The starting design is a nanobody (VHH) that sits against a largely helical surface of its target, histidinol dehydrogenase from Alphaproteobacteria. The target sequence may represent just one domain of the enzyme.

Starting nanobody: QVQLVESGGGLVQAGGSLRLSCAASGFTFNPRIIAWYRQAPGKEREWVAAIILTGFKIKYADSVKGRFTISRDNAKNTVYLQMNSLKPEDTAVYYCYVYSGRTYWGQGTQVTVSA

Target: MFQLTSFEEIAGVTHGIEVLNPSLVARIRRAADQLNRHEIAAHLADAIIEAADAAHVRSFEEAQFGEASADAVVDCEYHDELAAAWSLVAAEHQLVSPDLLFGLDGLVH

Co-folded model of the target and the binder:
């Protein structure tokens, strides 16, 4: 089952991530085991918001200073990976359609 | 829900000082970027100063370095721009900008610097 709003947000933050770090995914899975579905959905939403915030800071620095700082780039990479990991785990808990993830090589499972 | 209201603008002689304030009202205020922009008549809006919370950076446009200071008071949800050694070229409408999940703009406050 596909959710259009979630797809746009997930696609935006997971674009370009080919393989998730297995240690990160394992950590997120363990955290999710202690959570109900509402809590997992909240963590996913927060991860997406943080990734979008990091992207905005990067774009602001590029626009105003001509280039993004290393801090902004690293922050984007970190939060994009977290959002992708929470998206995968949310799909495992049937909160988002697995089809949303098939456009992202290396995230299918 | 979040509103930004600027104050502190006015008419001042060259060499004078003004302190602009931008009060944020609404729910929890947790910005990623706080900035001031200005727009002189017939010109594009230009960036003046910013606090970027990622990496805790403070940046100024070259035209105002050493004269302007941006600051914030978290307890009051207020952003300031201290403007010293004002020049006629600083005459503009000054806008508060905040990014916190989305972009917020104030309505602007006029600063006029006479020769």
């Amino acid at each position: 089952m596909f959710q259009l709003t979630s797809f746009e947000e997930i696609a935006g933050v997971t674009h370009g991530i080919e393989v998730l770090n297995p240690s990160l995914v394992a950590r997120i899975r363990r955290a999710a085991d202690q959570l109900n579905r509402h809590e997992i959905a909240a963590h996913l939403a927060d991860a997406i918001i943080e990734a979008a915030d990091a992207a905005h800071v990067r774009s602001f620095e590029e626009a105003q200073f001509g280039e993004a700082s290393a801090d902004a780039v690293v922050d984007c990479e970190y939060h994009d990976e977290l959002a992708a990991a929470w998206s995968l785990v949310a799909a495992e808990h049937q909160l988002v359609s697995p089809d949303l993830l098939f456009g992202l090589d290396g995230l299918v499972h | 829900q979040v509103q930004l209201v600027e104050s502190g603008g006015g008419l001042v002689q060259a060499g004078g000082s003004l302190r602009l304030s931008c009060a944020a009202s609404g729910f929890t205020f947790n910005p990623r970027i706080i900035a001031w922009y200005r727009q002189a008549p017939g010109k594009e809006r230009e960036w003046v100063a910013a606090i970027i919370l990622t990496g805790f950076k403070i940046k100024y446009a070259d035209s105002v370095k050493g004269r302007f200071t941006i600051s914030r008071d978290n307890a009051k949800n207020t952003v300031y721009l201290q403007m010293n050694s004002l020049k006629p070229e600083d005459t503009a409408v000054y806008y508060c900008y905040v990014y916190s999940g989305r972009t917020y703009w104030g309505q602007g406050t006029q600063v006029t610097v006479s020769a």

All structures and binding outcomes here are computed predictions, with no affinity measurements behind them. Residues are numbered sequentially along each chain, not by an antibody scheme.

The binder's I33, W47, A50, I52, K59 and Y97 cover a hydrophobic patch formed by target V57, F60 and F65. Around it, binder R32 makes salt bridges with target E50 and D53, binder K57 pairs with target E61 and D71, and binder T54 rests on target D71 and D75. The binder's Y37, Y97 and Y99 hydrogen-bond to target Q64, H56 and D53, respectively. Each round is judged against the current lead, initially this design.

Problem 1. What does G101→R, in CDR3, do to binding?

Solution. It is predicted to improve binding. Glycine only grazes target D53, whereas arginine reaches target I49 and lies against it. No salt bridge appears, so the gain may come from packing by the long side chain. This variant becomes the current lead.

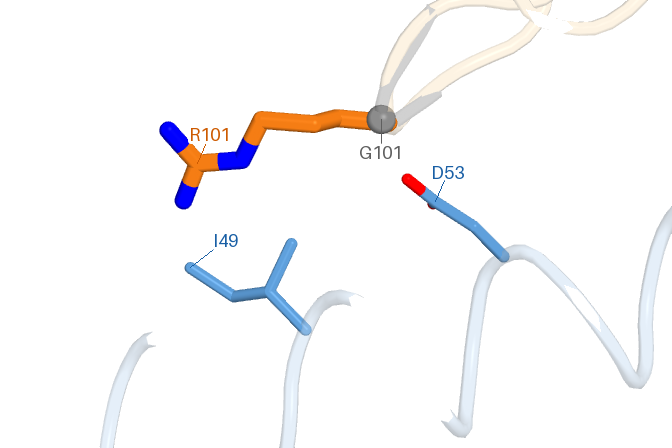
G101→R beside target I49 and D53, with the old side chain in gray, the new one in orange and target residues in blue. Throughout, dashed lines are the polar contacts of just the one model drawn; a bond that most other predictions lack is treated as absent in the text.

Problem 2. How does I33→F + A50→V, enlarging hydrophobic residues in CDR1 and CDR2, fare?

Solution. The pair is predicted to be tolerated, with no clear gain. Binder F33 keeps target V57 and F60 and adds H56, while V50 meets target F60 as alanine does. Elsewhere, binder R32 trades its salt bridge to target D53 for one to D75, and binder I52 and Y97 lose target F65 and F60, respectively. Gains and losses seem to cancel, and the current lead stays.

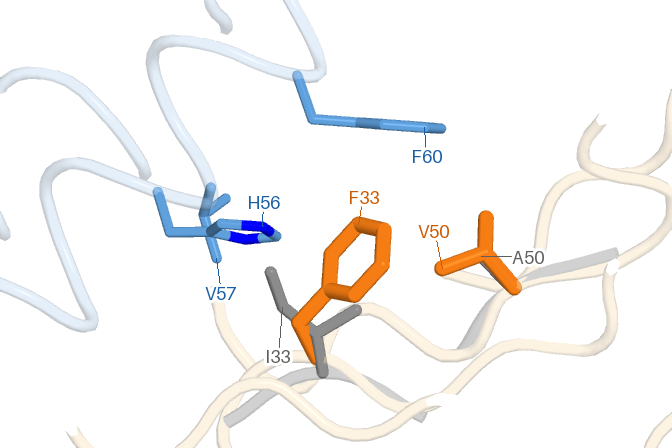
I33→F + A50→V near target H56, V57 and F60, with the old binder overlaid on the new pose.

Problem 3. What follows from R32→N + I52→W + K59→F, across CDR1 and CDR2?

Solution. A much weaker binder is expected, and the changes are dropped. The variant cannot be placed reliably, so its contacts are unknown. Asparagine lacks the charge that pairs with target E50 and D53, and the new rings may crowd the area around target F65, but no single change can be blamed.

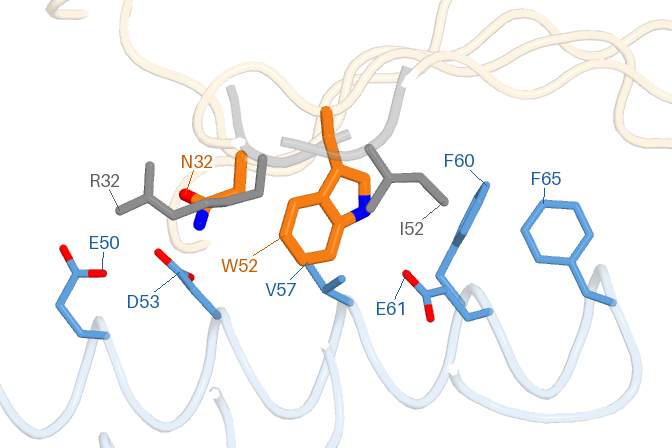
R32→N and I52→W with target E50, D53, V57, F60, E61 and F65.

Problem 4. Does R32→K + T54→V + T103→E, one change in each CDR, help or hurt?

Solution. The combination is predicted to be advantageous. Binder K32 keeps the salt bridge to target E50 but only packs against D53. V54, with a methyl in place of a hydroxyl, adds target V57 to its contacts with D71 and D75. E103 settles against target H56, which threonine hardly reaches. The extra packing plausibly outweighs the lost salt bridge, and all three changes are carried forward.

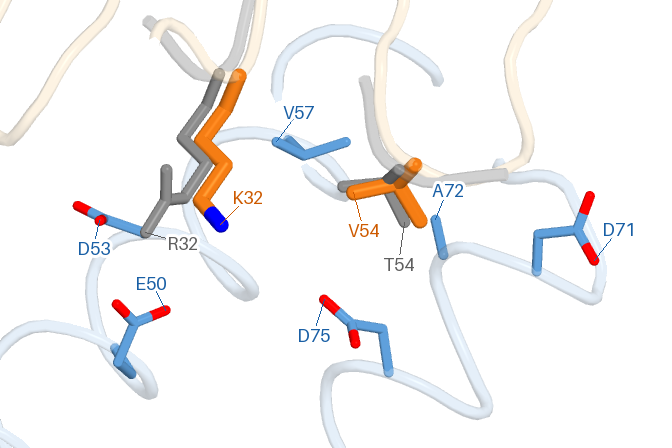
R32→K and T54→V among target E50, D53, V57, D71, A72 and D75.

Problem 5. What happens with Y99→S alone, in CDR3?

Solution. It is predicted to destabilize the complex severely. Tyrosine lies against target D53 and H56 and hydrogen-bonds to D53. Serine offers only a hydrogen bond to H56, and binder Y97 also loses target F60. A small polar group apparently cannot replace the ring, so Y99 stays.

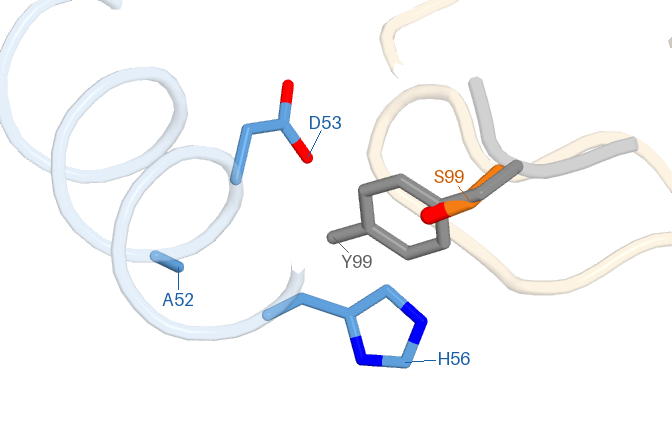
Y99→S beside target A52, D53 and H56.

Problem 6. How does I52→L + K59→N + Y99→N, in CDR2 and CDR3, compare with the current lead?

Solution. It is expected to be a far weaker binder and is set aside. No dependable binding mode emerges. The original residues cover target F60 and F65 as well as D53 and H56, so both areas may suffer at once.

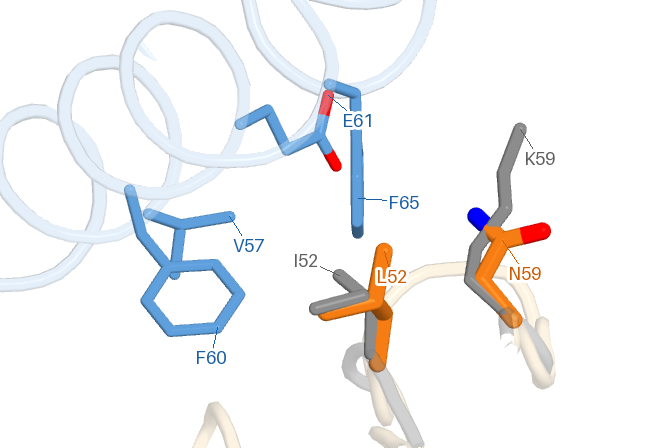
I52→L and K59→N near target V57, F60, E61 and F65, with the variant overlaid on the earlier pose.

Problem 7. What is the effect of Y99→Q on its own?

Solution. The change is predicted to be highly damaging and is not kept. Glutamine retains the hydrogen bond to target D53 and the contact with H56, but no longer packs against D53. This suggests that the hydrogen bond is not enough without the broad, rigid ring.

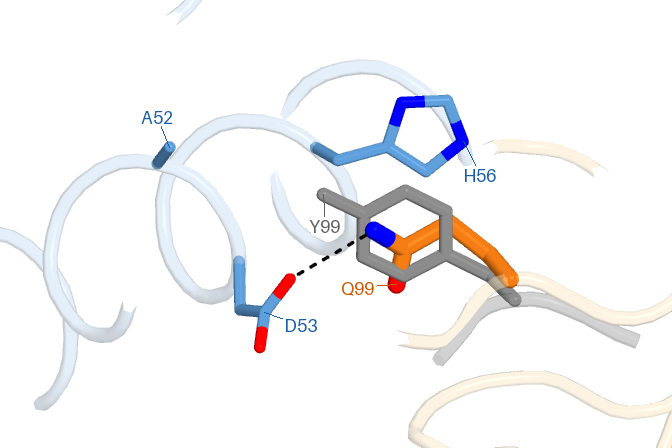
Y99→Q with target A52, D53 and H56.

Problem 8. Where does Y99→N + R101→K, both in CDR3, leave the design?

Solution. The pair is predicted to impair binding greatly. Binder N99 touches and hydrogen-bonds to target H56 but gives up D53. K101 keeps target I49 and adds a backbone hydrogen bond with D53. Farther away, binder K57 loses its salt bridge to target D71, and binder Y97 leaves target F60. Rounds 5 and 7 make the missing ring the likelier cause, and neither change is adopted.

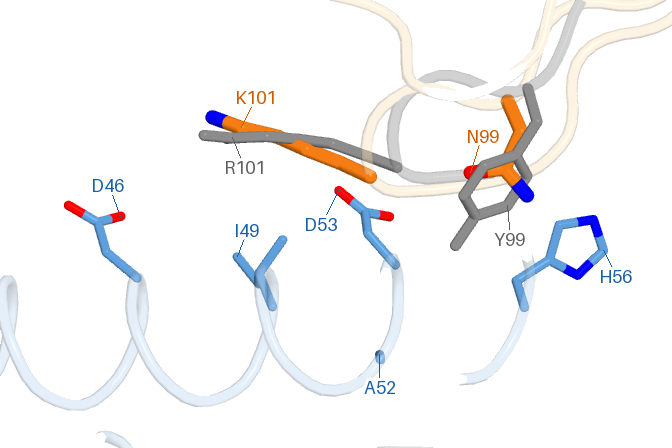
Y99→N + R101→K near target D46, I49, A52, D53 and H56.

Problem 9. What does Y99→F, removing only the hydroxyl, do?

Solution. It is predicted to be tolerated. Phenylalanine loses the hydrogen bond to target D53 yet still lies against D53 and H56. Glutamine in round 7 keeps that bond and fares far worse, so the ring appears to be what matters. With no clear gain, the current lead retains tyrosine.

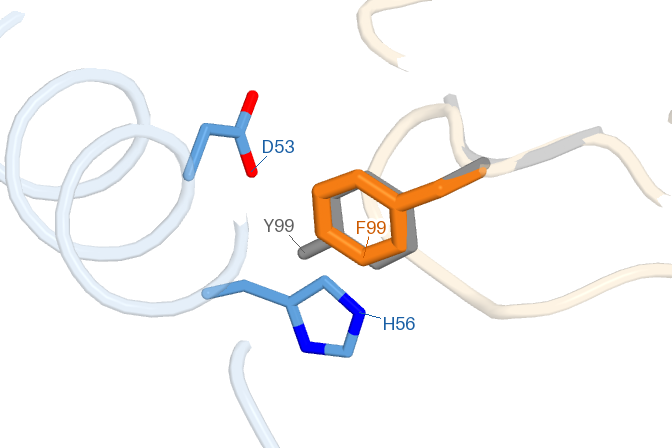
Y99→F beside target D53 and H56, with the old binder overlaid on the new pose.

Problem 10. How does the complex respond to G55→A + Y99→L + R101→T, in CDR2 and CDR3?

Solution. These changes are predicted to destabilize it greatly and are discarded. The variant's placement is too uncertain to reveal contacts. Leucine may be a poor substitute for a flat ring against target D53 and H56, and threonine may fall short of target I49, but the effects cannot be separated.

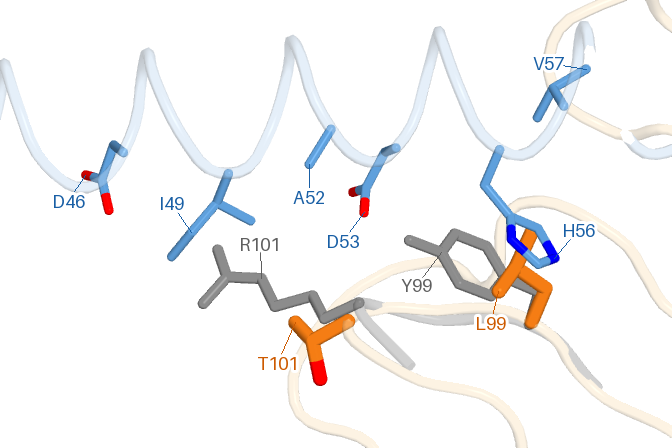
Y99→L and R101→T near target I49, D53 and H56, with the variant overlaid on the earlier pose.

Problem 11. What about G55→R + Y99→W + R101→D, at the same positions?

Solution. This variant is expected to be a weaker binder. Binder R55 makes salt bridges to target D71 and D75, where glycine only brushes D71, but neighbouring V54 loses its packing. W99 keeps the hydrogen bond to target D53 and the contact with H56, though not the packing on D53. D101 loses target I49 and puts a negative charge near D53. The new salt bridges apparently fail to cover these costs, and the current lead stands.

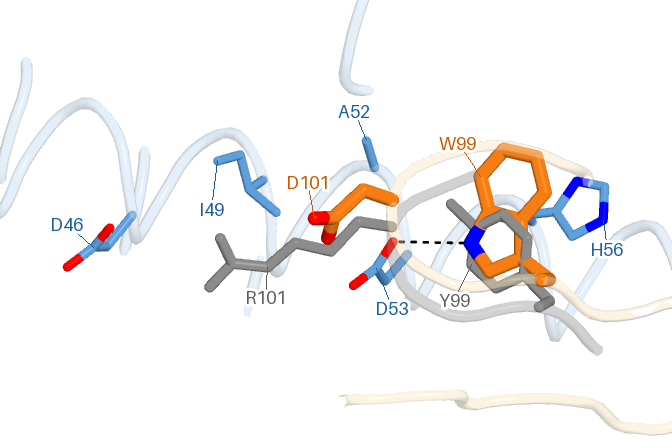
Y99→W and R101→D with target D46, I49, A52, D53 and H56.

Problem 12. What comes of I33→V + R101→G, shortening residues in CDR1 and CDR3?

Solution. The pair is predicted to be damaging and is left behind. Binder V33 keeps target F60 but no longer reaches V57, and G101 gives up target I49. The reversal at 101 agrees with round 1, while valine's own share is uncertain.

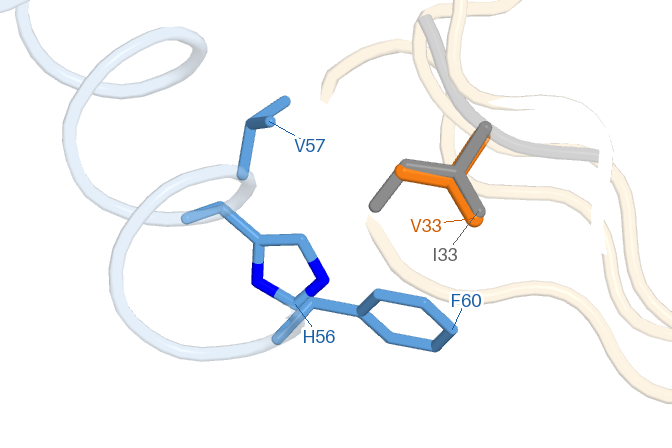
I33→V beside target H56, V57 and F60.

Problem 13. How does I34→L + A35→T, at the end of CDR1, affect the complex?

Solution. It is predicted to stabilize the complex. Binder residue 34 has no steady target contact before or after, while T35 presses on target F60, which alanine scarcely meets. Binder A50 loses F60, but binder W47 gains a hydrogen bond to the backbone of target Q64. A closer fit around F60 is a plausible reason, although leucine could help indirectly. Both changes join the current lead.

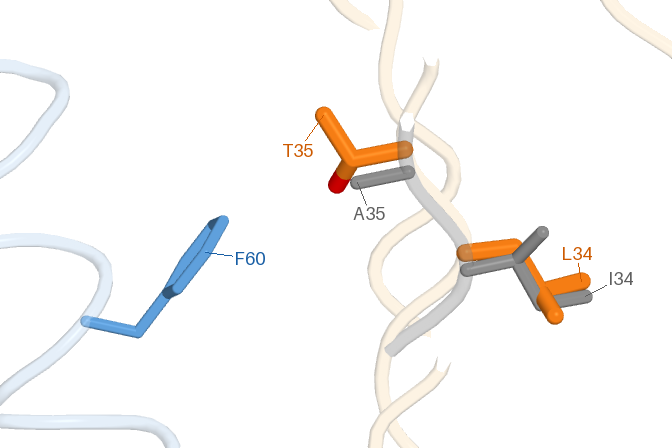
I34→L + A35→T with target F60.

Problem 14. What results from I33→M + Y99→Q + E103→N, in CDR1 and CDR3?

Solution. The set is predicted to impair binding severely and is rejected. Binder M33 loses target V57, and N103 hardly reaches target H56. Q99 hydrogen-bonds to target D53 and H56 but again lacks the packing against D53. Binder K32 gains contacts, yet framework residues Y37 and W47 lose their hydrogen bonds to target Q64. Given round 7, glutamine could explain much of the decline.

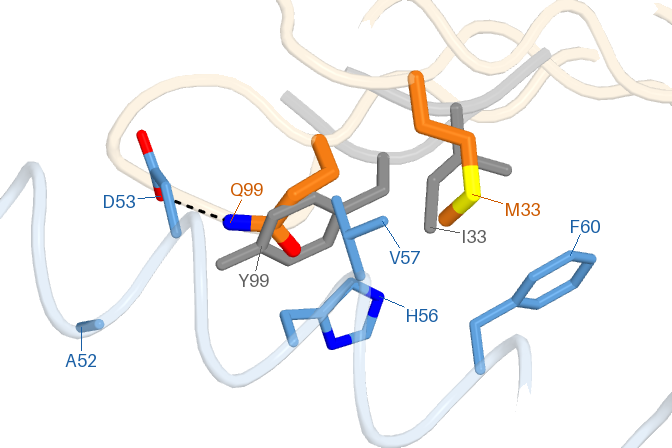
I33→M and Y99→Q among target A52, D53, H56, V57 and F60.

Problem 15. How does V54→H + K59→Y + E103→G, in CDR2 and CDR3, turn out?

Solution. A much weaker binder is expected, so the current lead remains. Binder H54 keeps target D75 but loses V57 and D71, G103 lets go of target H56, and Y59 meets target F65 as lysine does. The framework hydrogen bonds to target Q64 also vanish. Losing these along with the packing gained in round 4 probably accounts for the result.

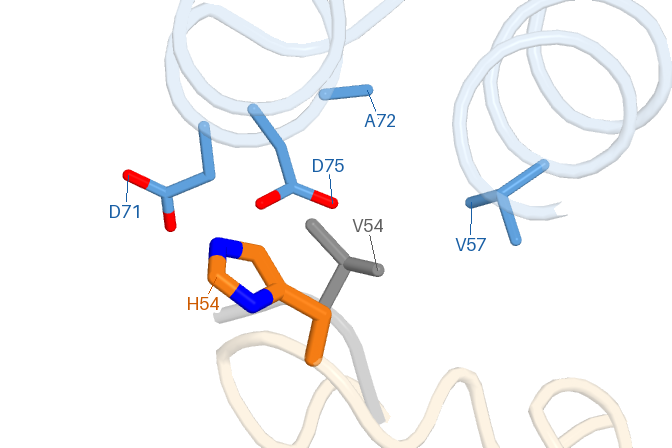
V54→H near target V57, D71, A72 and D75.

Problem 16. What does Y99→F + S100→A, in CDR3, bring?

Solution. It is predicted to leave binding about the same and is not adopted. Binder F99 again keeps the packing against target D53 and H56 without the hydrogen bond, and residue 100 has no lasting target contact in either form. Binder T35 loses target F60 at no evident net cost, a caution against crediting that contact alone for round 13.

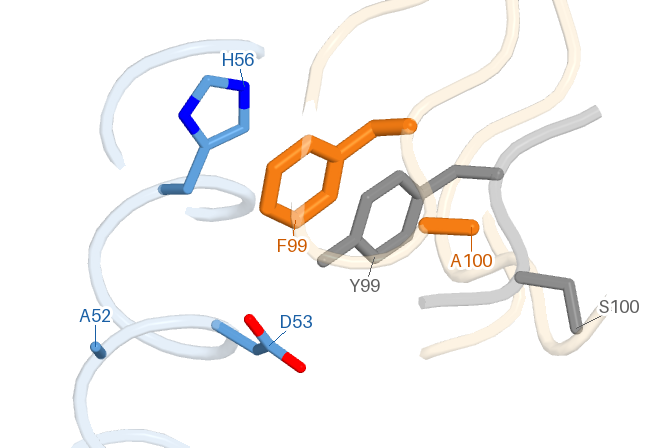
Y99→F + S100→A beside target A52, D53 and H56.

The best design overall comes from round 13 and carries R32→K + I34→L + A35→T + T54→V + G101→R + T103→E. It is expected to be a far stronger binder than the starting design, though its modelled interface is only moderately confident.

Final nanobody: QVQLVESGGGLVQAGGSLRLSCAASGFTFNPKILTWYRQAPGKEREWVAAIILVGFKIKYADSVKGRFTISRDNAKNTVYLQMNSLKPEDTAVYYCYVYSRREYWGQGTQVTVSA

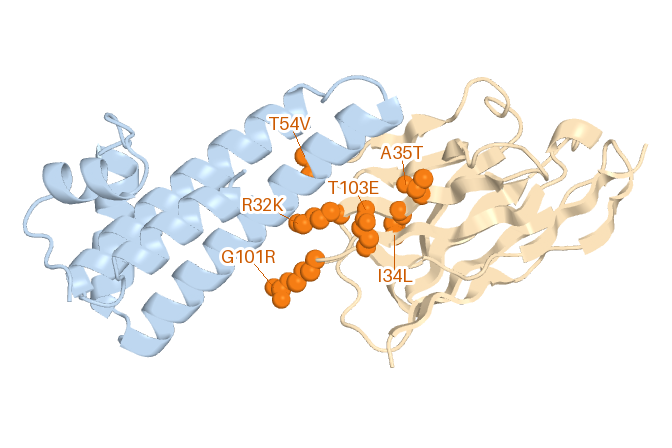
The whole final complex, with the target in pale blue, the binder in pale orange and side chains that differ from the start as orange spheres.

Against this target, the predictions most clearly favor tyrosine or phenylalanine at binder position 99, lying against target D53 and H56, and arginine at 101, reaching target I49. They also favor keeping the target's V57, F60 and F65 covered, here by binder I33, T35, W47, I52, V54, K59 and Y97. Around that patch, the best design pairs binder K32 and K57 with the target's acidic residues, rests binder E103 on target H56, and holds target Q64 through binder Y37 and W47, although no round isolates these roles.

The predictions argue against small or flexible polar residues at binder position 99, even when they form hydrogen bonds. Less directly, they disfavor short or acidic residues at 101 and combinations that strip packing from 33, 54 or 103. Added salt bridges do not appear to make up for that lost fit.